Biochemist: The target is an AbfB domain-containing protein from Actinomycetes: MALPLWRSGAELPLDERVSFQVTSDGFTDRVLRHRESLARTDVIAGDSAQQDREDATFVVRRGLADPSCYSLEAANQPGSYLRHAGFRVRLDPDDGSELFDRDATFCAQPGASASSVRLASVNELDGNIRHFAEEVWVAVKGGGHDYDRPESYEADVSWQVVPALAP

The starting design is a 77-residue minibinder: QEVTFAEFRDAAREFLETLELAYLEHPSFFGDGEGLRFFDALPALYLEAKATGDATDAGRRLQELEEQFRAELEAAQ

Modelled complex:
């Protein structure tokens, strides 16, 4: 049976610190980070300020709503996870609710480029974590919002998992 | 009325956003009542629509689900 094929090529390292690098052409110096309880992308490198590197570091956990998927805990805010609300990706503390668990659970799938991953929401109806104008949204290709624009969508939802900026 | 799959998807995502915002404002409807079932019913309808390709029927069923939600939320207040 093809169960490994359902997950092949897109496993994240459980309980390890990682950072997520943008793969979109012209923006590969940007990484996923949190700031003021919102997910964003910013230019952050190993020589950036410690706070910025910490904000870009997440611990990969088993998905709160589905253990075959993942939840992303902020390394510098234990108990807080990336989750969508109104399609915007935020960093919020786990409130123990079933809705939060679903909002904070993303399944890794192969991205558009070699070794990249796409992070598909378990409950946002084909939505993937996408960077758009330095903001981060759960977007669907060709949907009704600006951040759903089909141009560059496949690259914009594809993230390179890299060594944590704050190991 | 004829509905494209893209139109249905956009409406379904708008309803999901409505449910999420309502969850924040009306926790007792969801925590103490049957309101959480809408968070199960909407994805089930969506998956069914993808499998059948019948977005017009799915759009009608979505509208019924939305009206049901609105009526039940109003009645709970």
């Amino acid at each position: 049976m093809a169960l490994p094929l359902w997950r092949s090529g897109a496993e994240l390292p459980l309980d390890e610190r990682v950072s997520f690098q943008v793969t979109s052409d012209g923006f590969t110096d940007r990484v996923l980070r949190h700031r003021e309880s919102l997910a964003r992308t910013d230019v952050i490198a190993g020589d950036s300020a410690q706070q910025d590197r910490e904000d870009a570091t997440f611990v990969v956990r088993r998905g709160l709503a589905d253990p075959s998927c993942y939840s992303l805990e902020a390394a510098n805010q234990p108990g807080s996870y990336l989750r969508h609300a109104g399609f915007r990706v935020r960093l919020d503390p786990d409130d123990g609710s079933e809705l939060f668990d679903r909002d904070a659970t993303f399944c890794a799938q192969p991205g558009a480029s070699a070794s990249s991953v796409r992070l598909a929401s378990v409950n946002e109806l084909d939505g993937n974590i996408r960077h758009f104008a330095e903001e981060v949204w759960v977007a669907v290709k060709g949907g009704g919002h600006d951040y759903d624009r089909p141009e560059s969508y496949e690259a914009d939802v594809s993230w390179q998992v890299v060594p944590a900026l704050a190991p | 009325q004829e509905v494209t799959f893209a139109e249905f998807r956009d409406a379904a995502r708008e309803f999901l956003e409505t449910l999420e915002l309502a969850y924040l404002e009306h926790p007792s409807f969801f925590g103490d009542g049957e309101g959480l079932r809408f968070f199960d019913a909407l994805p089930a309808l969506y998956l069914e629509a993808k499998a059948t390709g019948d977005a017009t029927d799915a759009g009608r069923r979505l509208q019924e689900l939305e009206e049901q939600f609105r009526a039940e939320l109003e009645a709970a207040q």

How does it sit?

Structural biologist: Every structure and binding outcome here comes from computation, not experiment. The binder uses two helices. On the first, Arg9 and Asp10 meet the target's loop from Val140 to Gly144, while Arg13 and Leu16 lie against target Glu124. On the second, Phe39 rests on target Leu99, Asp40 pairs with target Arg102, and Tyr46 and Lys50 meet target Asp126.

Biochemist: The first step puts tyrosine in place of the binder's Arg9. Is the association less stable?

Structural biologist: Yes, it is predicted to be less stable. Arg9 lies against target Val140 and hydrogen-bonds to the backbone of Gly142. A rigid ring may be unable to do both, though the variant's placement is uncertain.

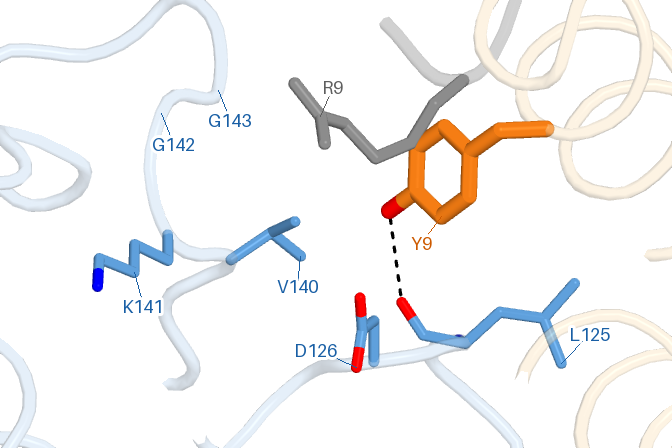
Tyrosine (orange) in place of Arg9 (gray), with target residues including Val140 and Gly142 in blue. Only one of the repeated predictions is pictured each time, with dashes for its possible hydrogen bonds; the discussion ignores those that don't recur across predictions.

Biochemist: Is it a worse binder with histidine in place of Tyr46?

Structural biologist: Yes, it is expected to bind worse. Tyr46 covers target Leu125 and Asp126 and hydrogen-bonds to the latter. Histidine may be too short for that, but the variant has no reliable pose.

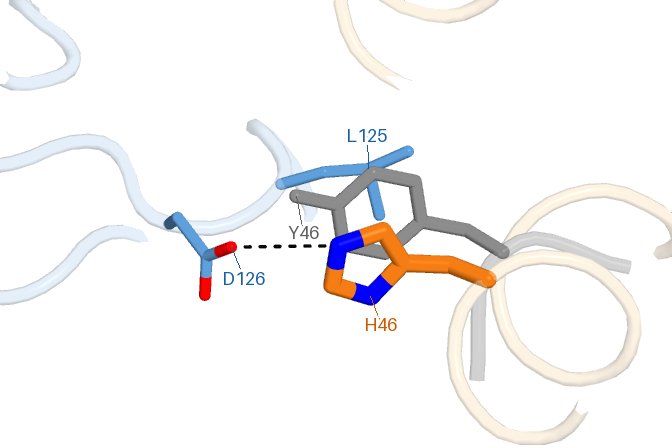
Histidine in place of Tyr46, with target Leu125 and Asp126.

Biochemist: Glutamine in place of Pro43, in the second helix: stronger, weaker or unchanged?

Structural biologist: Stronger, by prediction, so the edit stays. Proline only grazes target Leu125, whereas glutamine hydrogen-bonds to the backbone of target Val122. Binder Leu36 also gains contact with target Glu98. Removing a proline may steady the helix too.

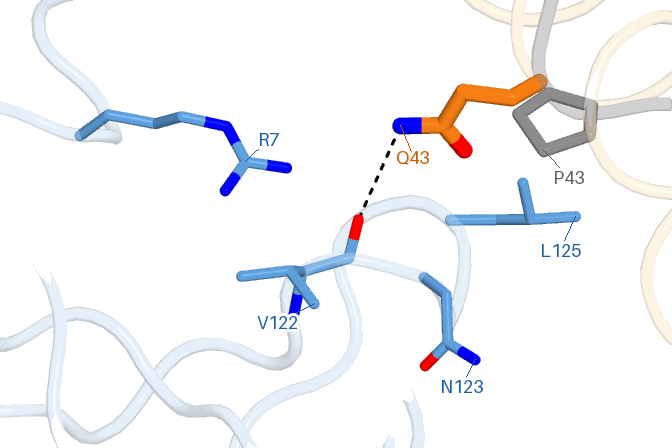
Glutamine in place of Pro43, with target Val122, Asn123 and Leu125.

Biochemist: Does it stick better with aspartate in place of Arg9 and phenylalanine in place of Arg13?

Structural biologist: No, predicted binding is far worse, with no dependable pose. In the best design so far, Arg13 touches target Phe87, Leu125 and Val140, bonds to the Val138 backbone and pairs with Asp148. Phenylalanine cannot make those polar links, and aspartate lacks Arg9's reach, but I can't divide the blame.

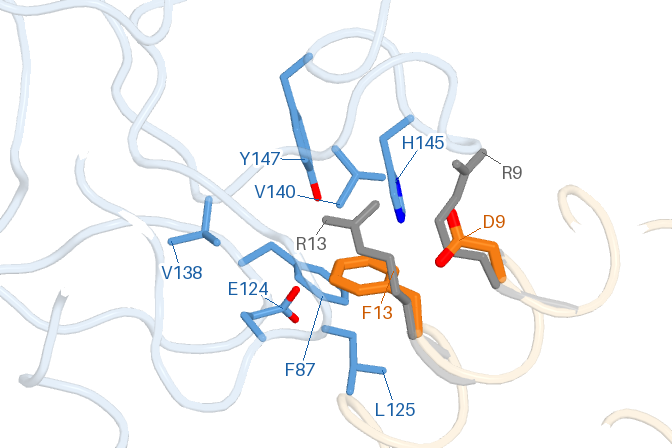
Aspartate in place of Arg9 and phenylalanine in place of Arg13, laid onto the earlier pose, with target Phe87, Glu124 and Val140.

Biochemist: With Gln43 present, is histidine in place of Tyr46 harmful or helpful?

Structural biologist: Harmful in the prediction, and again the placement is uncertain. Here tyrosine also bonds to the backbone of target Leu125, which suggests that its long, hydroxyl-tipped ring suits this loop.

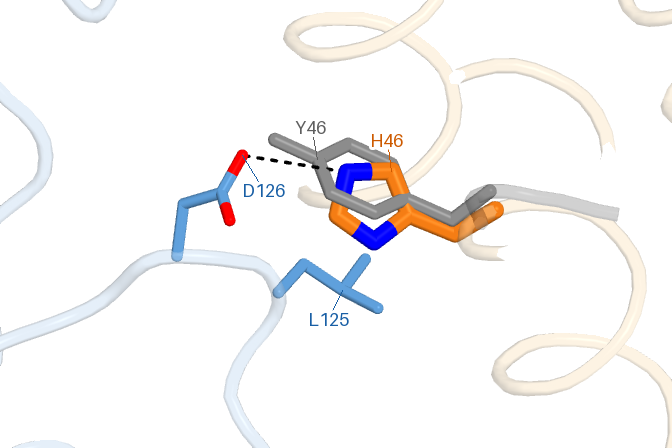
Histidine in place of Tyr46 in the Gln43 design, with target Leu125 and Asp126.

Biochemist: Do arginine in place of Gln43 and alanine in place of Lys50 destabilize the association?

Structural biologist: Yes, computed stability falls sharply. Alanine cannot keep Lys50's salt bridge to target Asp126, and arginine may fit poorly where glutamine meets Val122. Without a trustworthy pose or separate edits, either could be responsible.

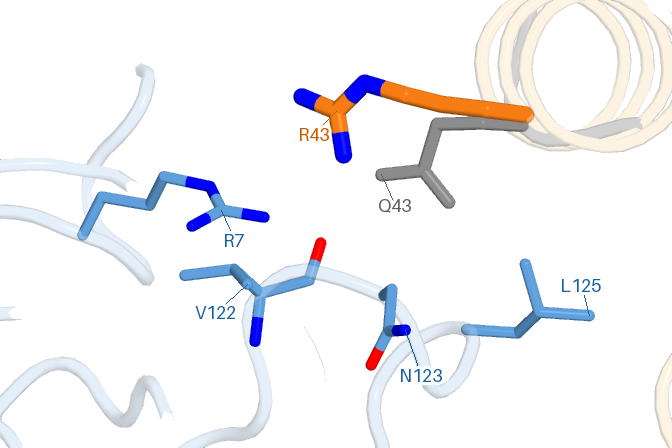
Arginine in place of Gln43, laid onto the earlier pose, with target Val122, Asn123 and Leu125.

Biochemist: Take arginine in place of Leu16 and aspartate in place of Ser28. Is that worse than the best design so far?

Structural biologist: No, it is predicted to bind far better, and both edits carry forward. Leu16 lies against target Glu124 and Leu125, whereas arginine forms a salt bridge with target Asp103. Binder Leu47 also settles against Leu125. Position 28, in a binder loop, makes no lasting contact either way. This step alone can't assign the credit.

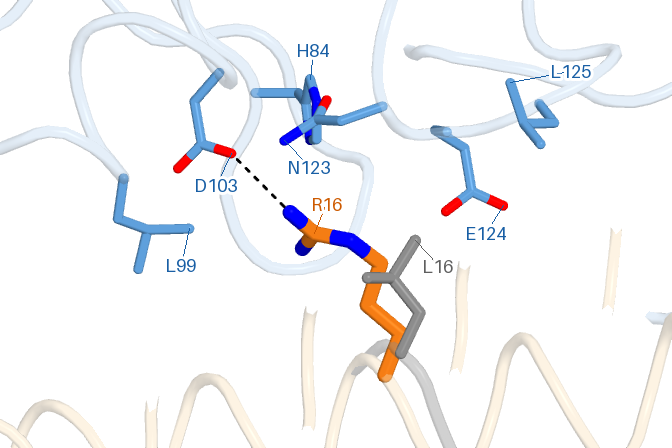
Arginine in place of Leu16, with target Asp103, Glu124 and Leu125.

Biochemist: Where would you sort leucine in place of Arg16, keeping Asp28: stronger, weaker or no change?

Structural biologist: Much weaker, as modelled. The Asp103 bridge disappears and Leu47 leaves target Leu125, although Leu16 and Arg13 now touch that residue. This isolates Arg16 as important, probably because a positive charge suits this acidic patch better than hydrocarbon does.

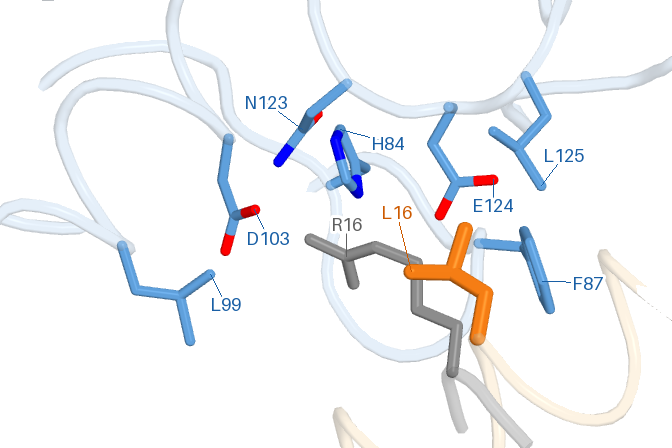
Leucine in place of Arg16, with target Asp103, Glu124 and Leu125.

Biochemist: Would glutamine in place of Arg13 improve its hold?

Structural biologist: No, expected binding worsens. Glutamine keeps contact with target Phe87 and adds His145, but loses Val140 and the salt bridges to Glu124 and Asp148. The site seems to want charge as well as packing.

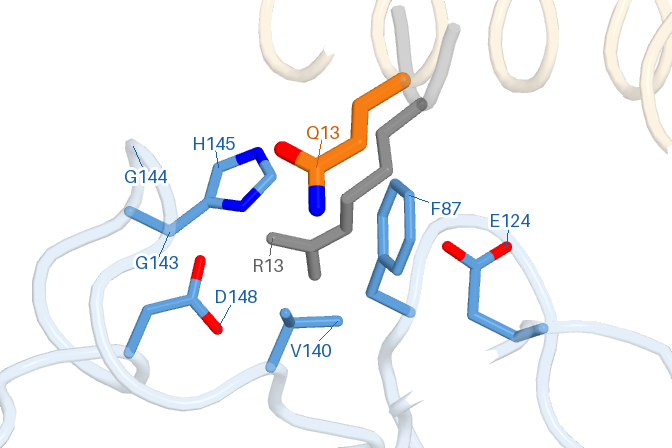
Glutamine in place of Arg13, with target Phe87, Glu124, His145 and Asp148.

Biochemist: Does isoleucine in place of Asp40 harm or help the complex?

Structural biologist: It is predicted to do considerable harm. Asp40 pairs with Arg102 on a target helix, while isoleucine finds no consistent partner. Losing that charge pair is the likely cost.

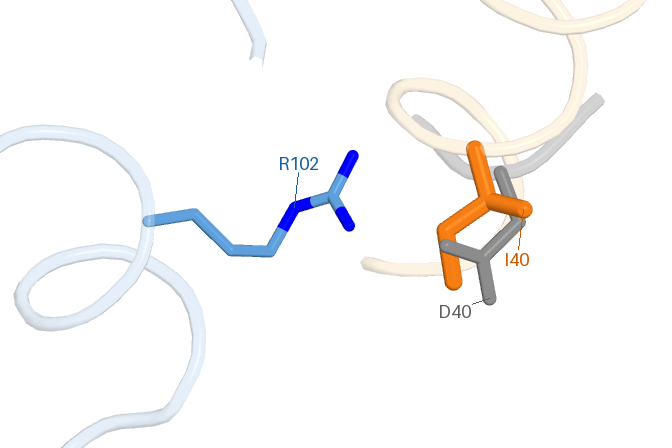
Isoleucine in place of Asp40, with target Arg102.

Biochemist: Is the association less stable with leucine in place of Arg16 and proline in place of Gln43?

Structural biologist: Yes, far less stable by prediction, and the pose is unresolved. Restoring these starting residues removes the side chains that bond to target Asp103 and Val122. That agrees with the separate steps at each position.

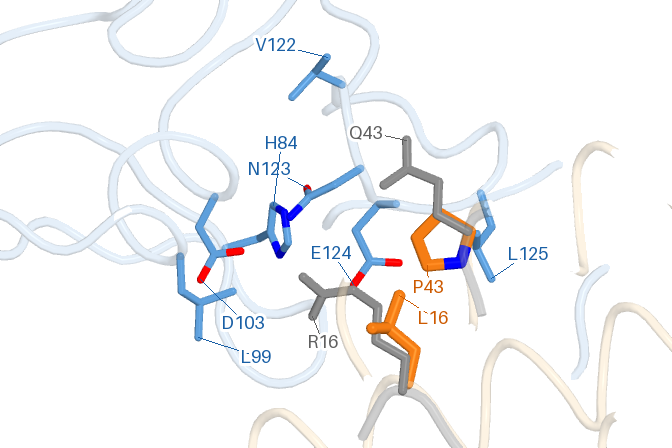
Leucine in place of Arg16 and proline in place of Gln43, with target Asp103, Val122 and Leu125.

Biochemist: Does methionine in place of Phe39 make a worse binder?

Structural biologist: No, modelled binding is better, and this becomes the best design so far. Both side chains rest on target Leu99. Elsewhere, Arg16 gains packing against target Asn123 and Glu124, and binder Glu20 trades its bond to the Gly86 backbone for contact with Leu99. Flexible methionine may let the helices settle differently, though its own contact doesn't explain the gain.

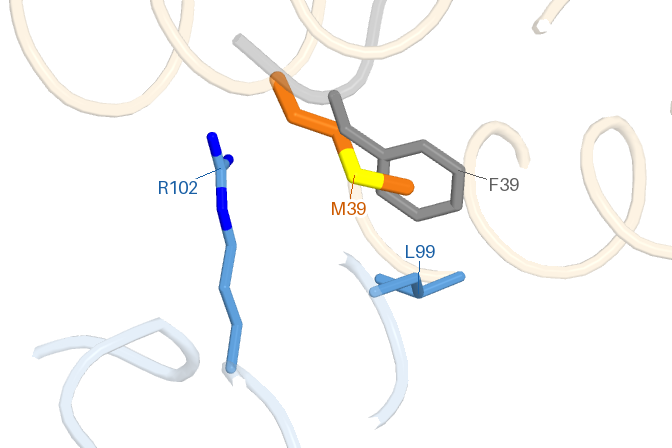
Methionine in place of Phe39, with target Leu99 and Arg102.

Biochemist: Glutamine in place of Arg9, with isoleucine in place of Gln43: stronger, weaker or the same?

Structural biologist: Far weaker in the prediction. The bonds to the target backbone at Gly142 and Val122 both vanish. Gln9 only brushes Asp126 and Val140, and Ile43 scarcely reaches Leu125. New packing by binder Arg13, Glu17 and Leu42 apparently can't compensate, and the two edits' shares are unknown.

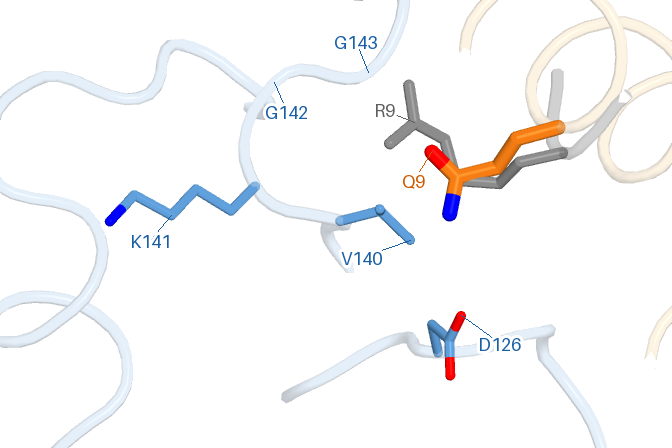
Glutamine in place of Arg9, with target Asp126, Val140 and Gly142.

Biochemist: Does lysine in place of Arg9 make it stick better?

Structural biologist: No, computed binding is much worse. Lysine leaves target Val140 and Gly142 to pair with Asp126, while binder Glu17 picks up target Phe87. The charge is preserved, so arginine's reach and flat hydrogen-bonding tip probably matter. That fits the tyrosine, aspartate and glutamine variants too.

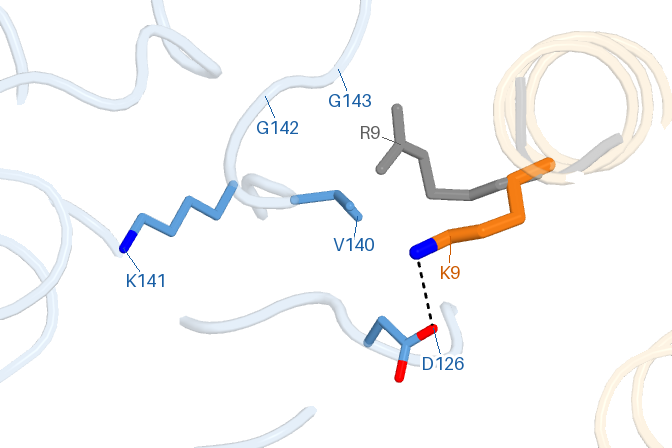
Lysine in place of Arg9, with target Asp126, Val140 and Gly142.

Biochemist: Is glutamate in place of Lys50 harmful or helpful?

Structural biologist: Harmful, as predicted for this variant. Lysine lies against target Asp126 and forms a salt bridge, whereas glutamate brings two negative charges together. The lost attraction is probably part of the cost, as it may be with alanine.

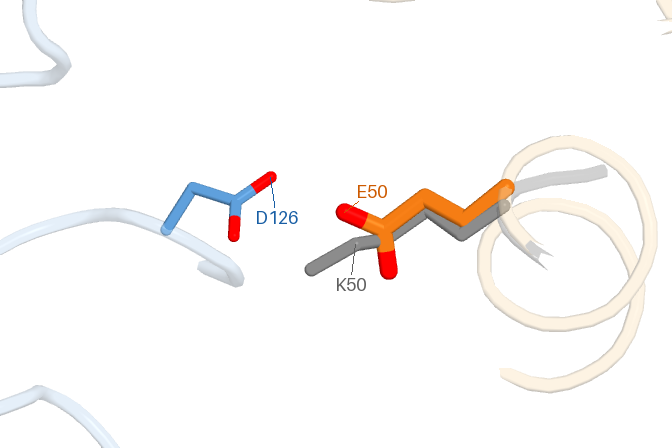
Glutamate in place of Lys50, with target Asp126.

Biochemist: Which design comes out best overall?

Structural biologist: The one carrying Arg16, Asp28, Met39 and Gln43. It is predicted to bind far better than the start, with a confidently modelled interface. Its sequence is: QEVTFAEFRDAAREFRETLELAYLEHPDFFGDGEGLRFMDALQALYLEAKATGDATDAGRRLQELEEQFRAELEAAQ

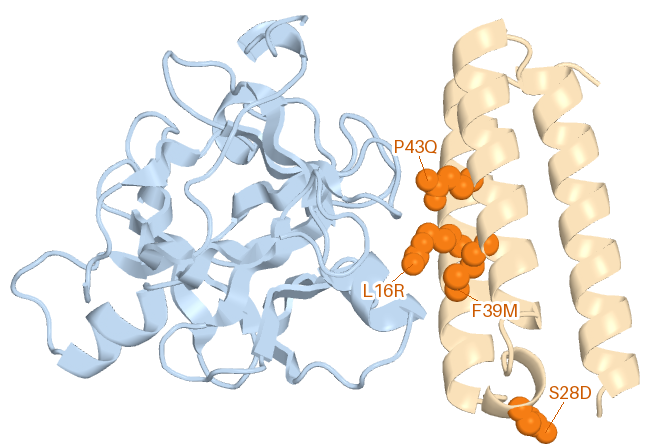
The whole final complex, with the target pale blue, the binder pale orange and side chains that differ from the start as orange spheres.

Biochemist: So what does this target want from a binder?

Structural biologist: The predictions favor three arginines on the first helix: Arg9 for target Val140 and the Gly142 backbone, Arg13 for Glu124 and Asp148, and Arg16 for Asp103 and Glu124. On the second helix, they favor methionine at 39 against target Leu99, aspartate at 40 opposite Arg102, and glutamine at 43 bonding to the Val122 backbone. They also favor Tyr46 over target Leu125 and Asp126, with Lys50 pairing with that aspartate. Asp28 has no demonstrated role.

They argue against hydrophobic replacements for the charges at 16 and 40, glutamine at 13, proline at 43, histidine at 46 and an acid at 50. At position 9, even lysine is a poor predicted substitute for arginine.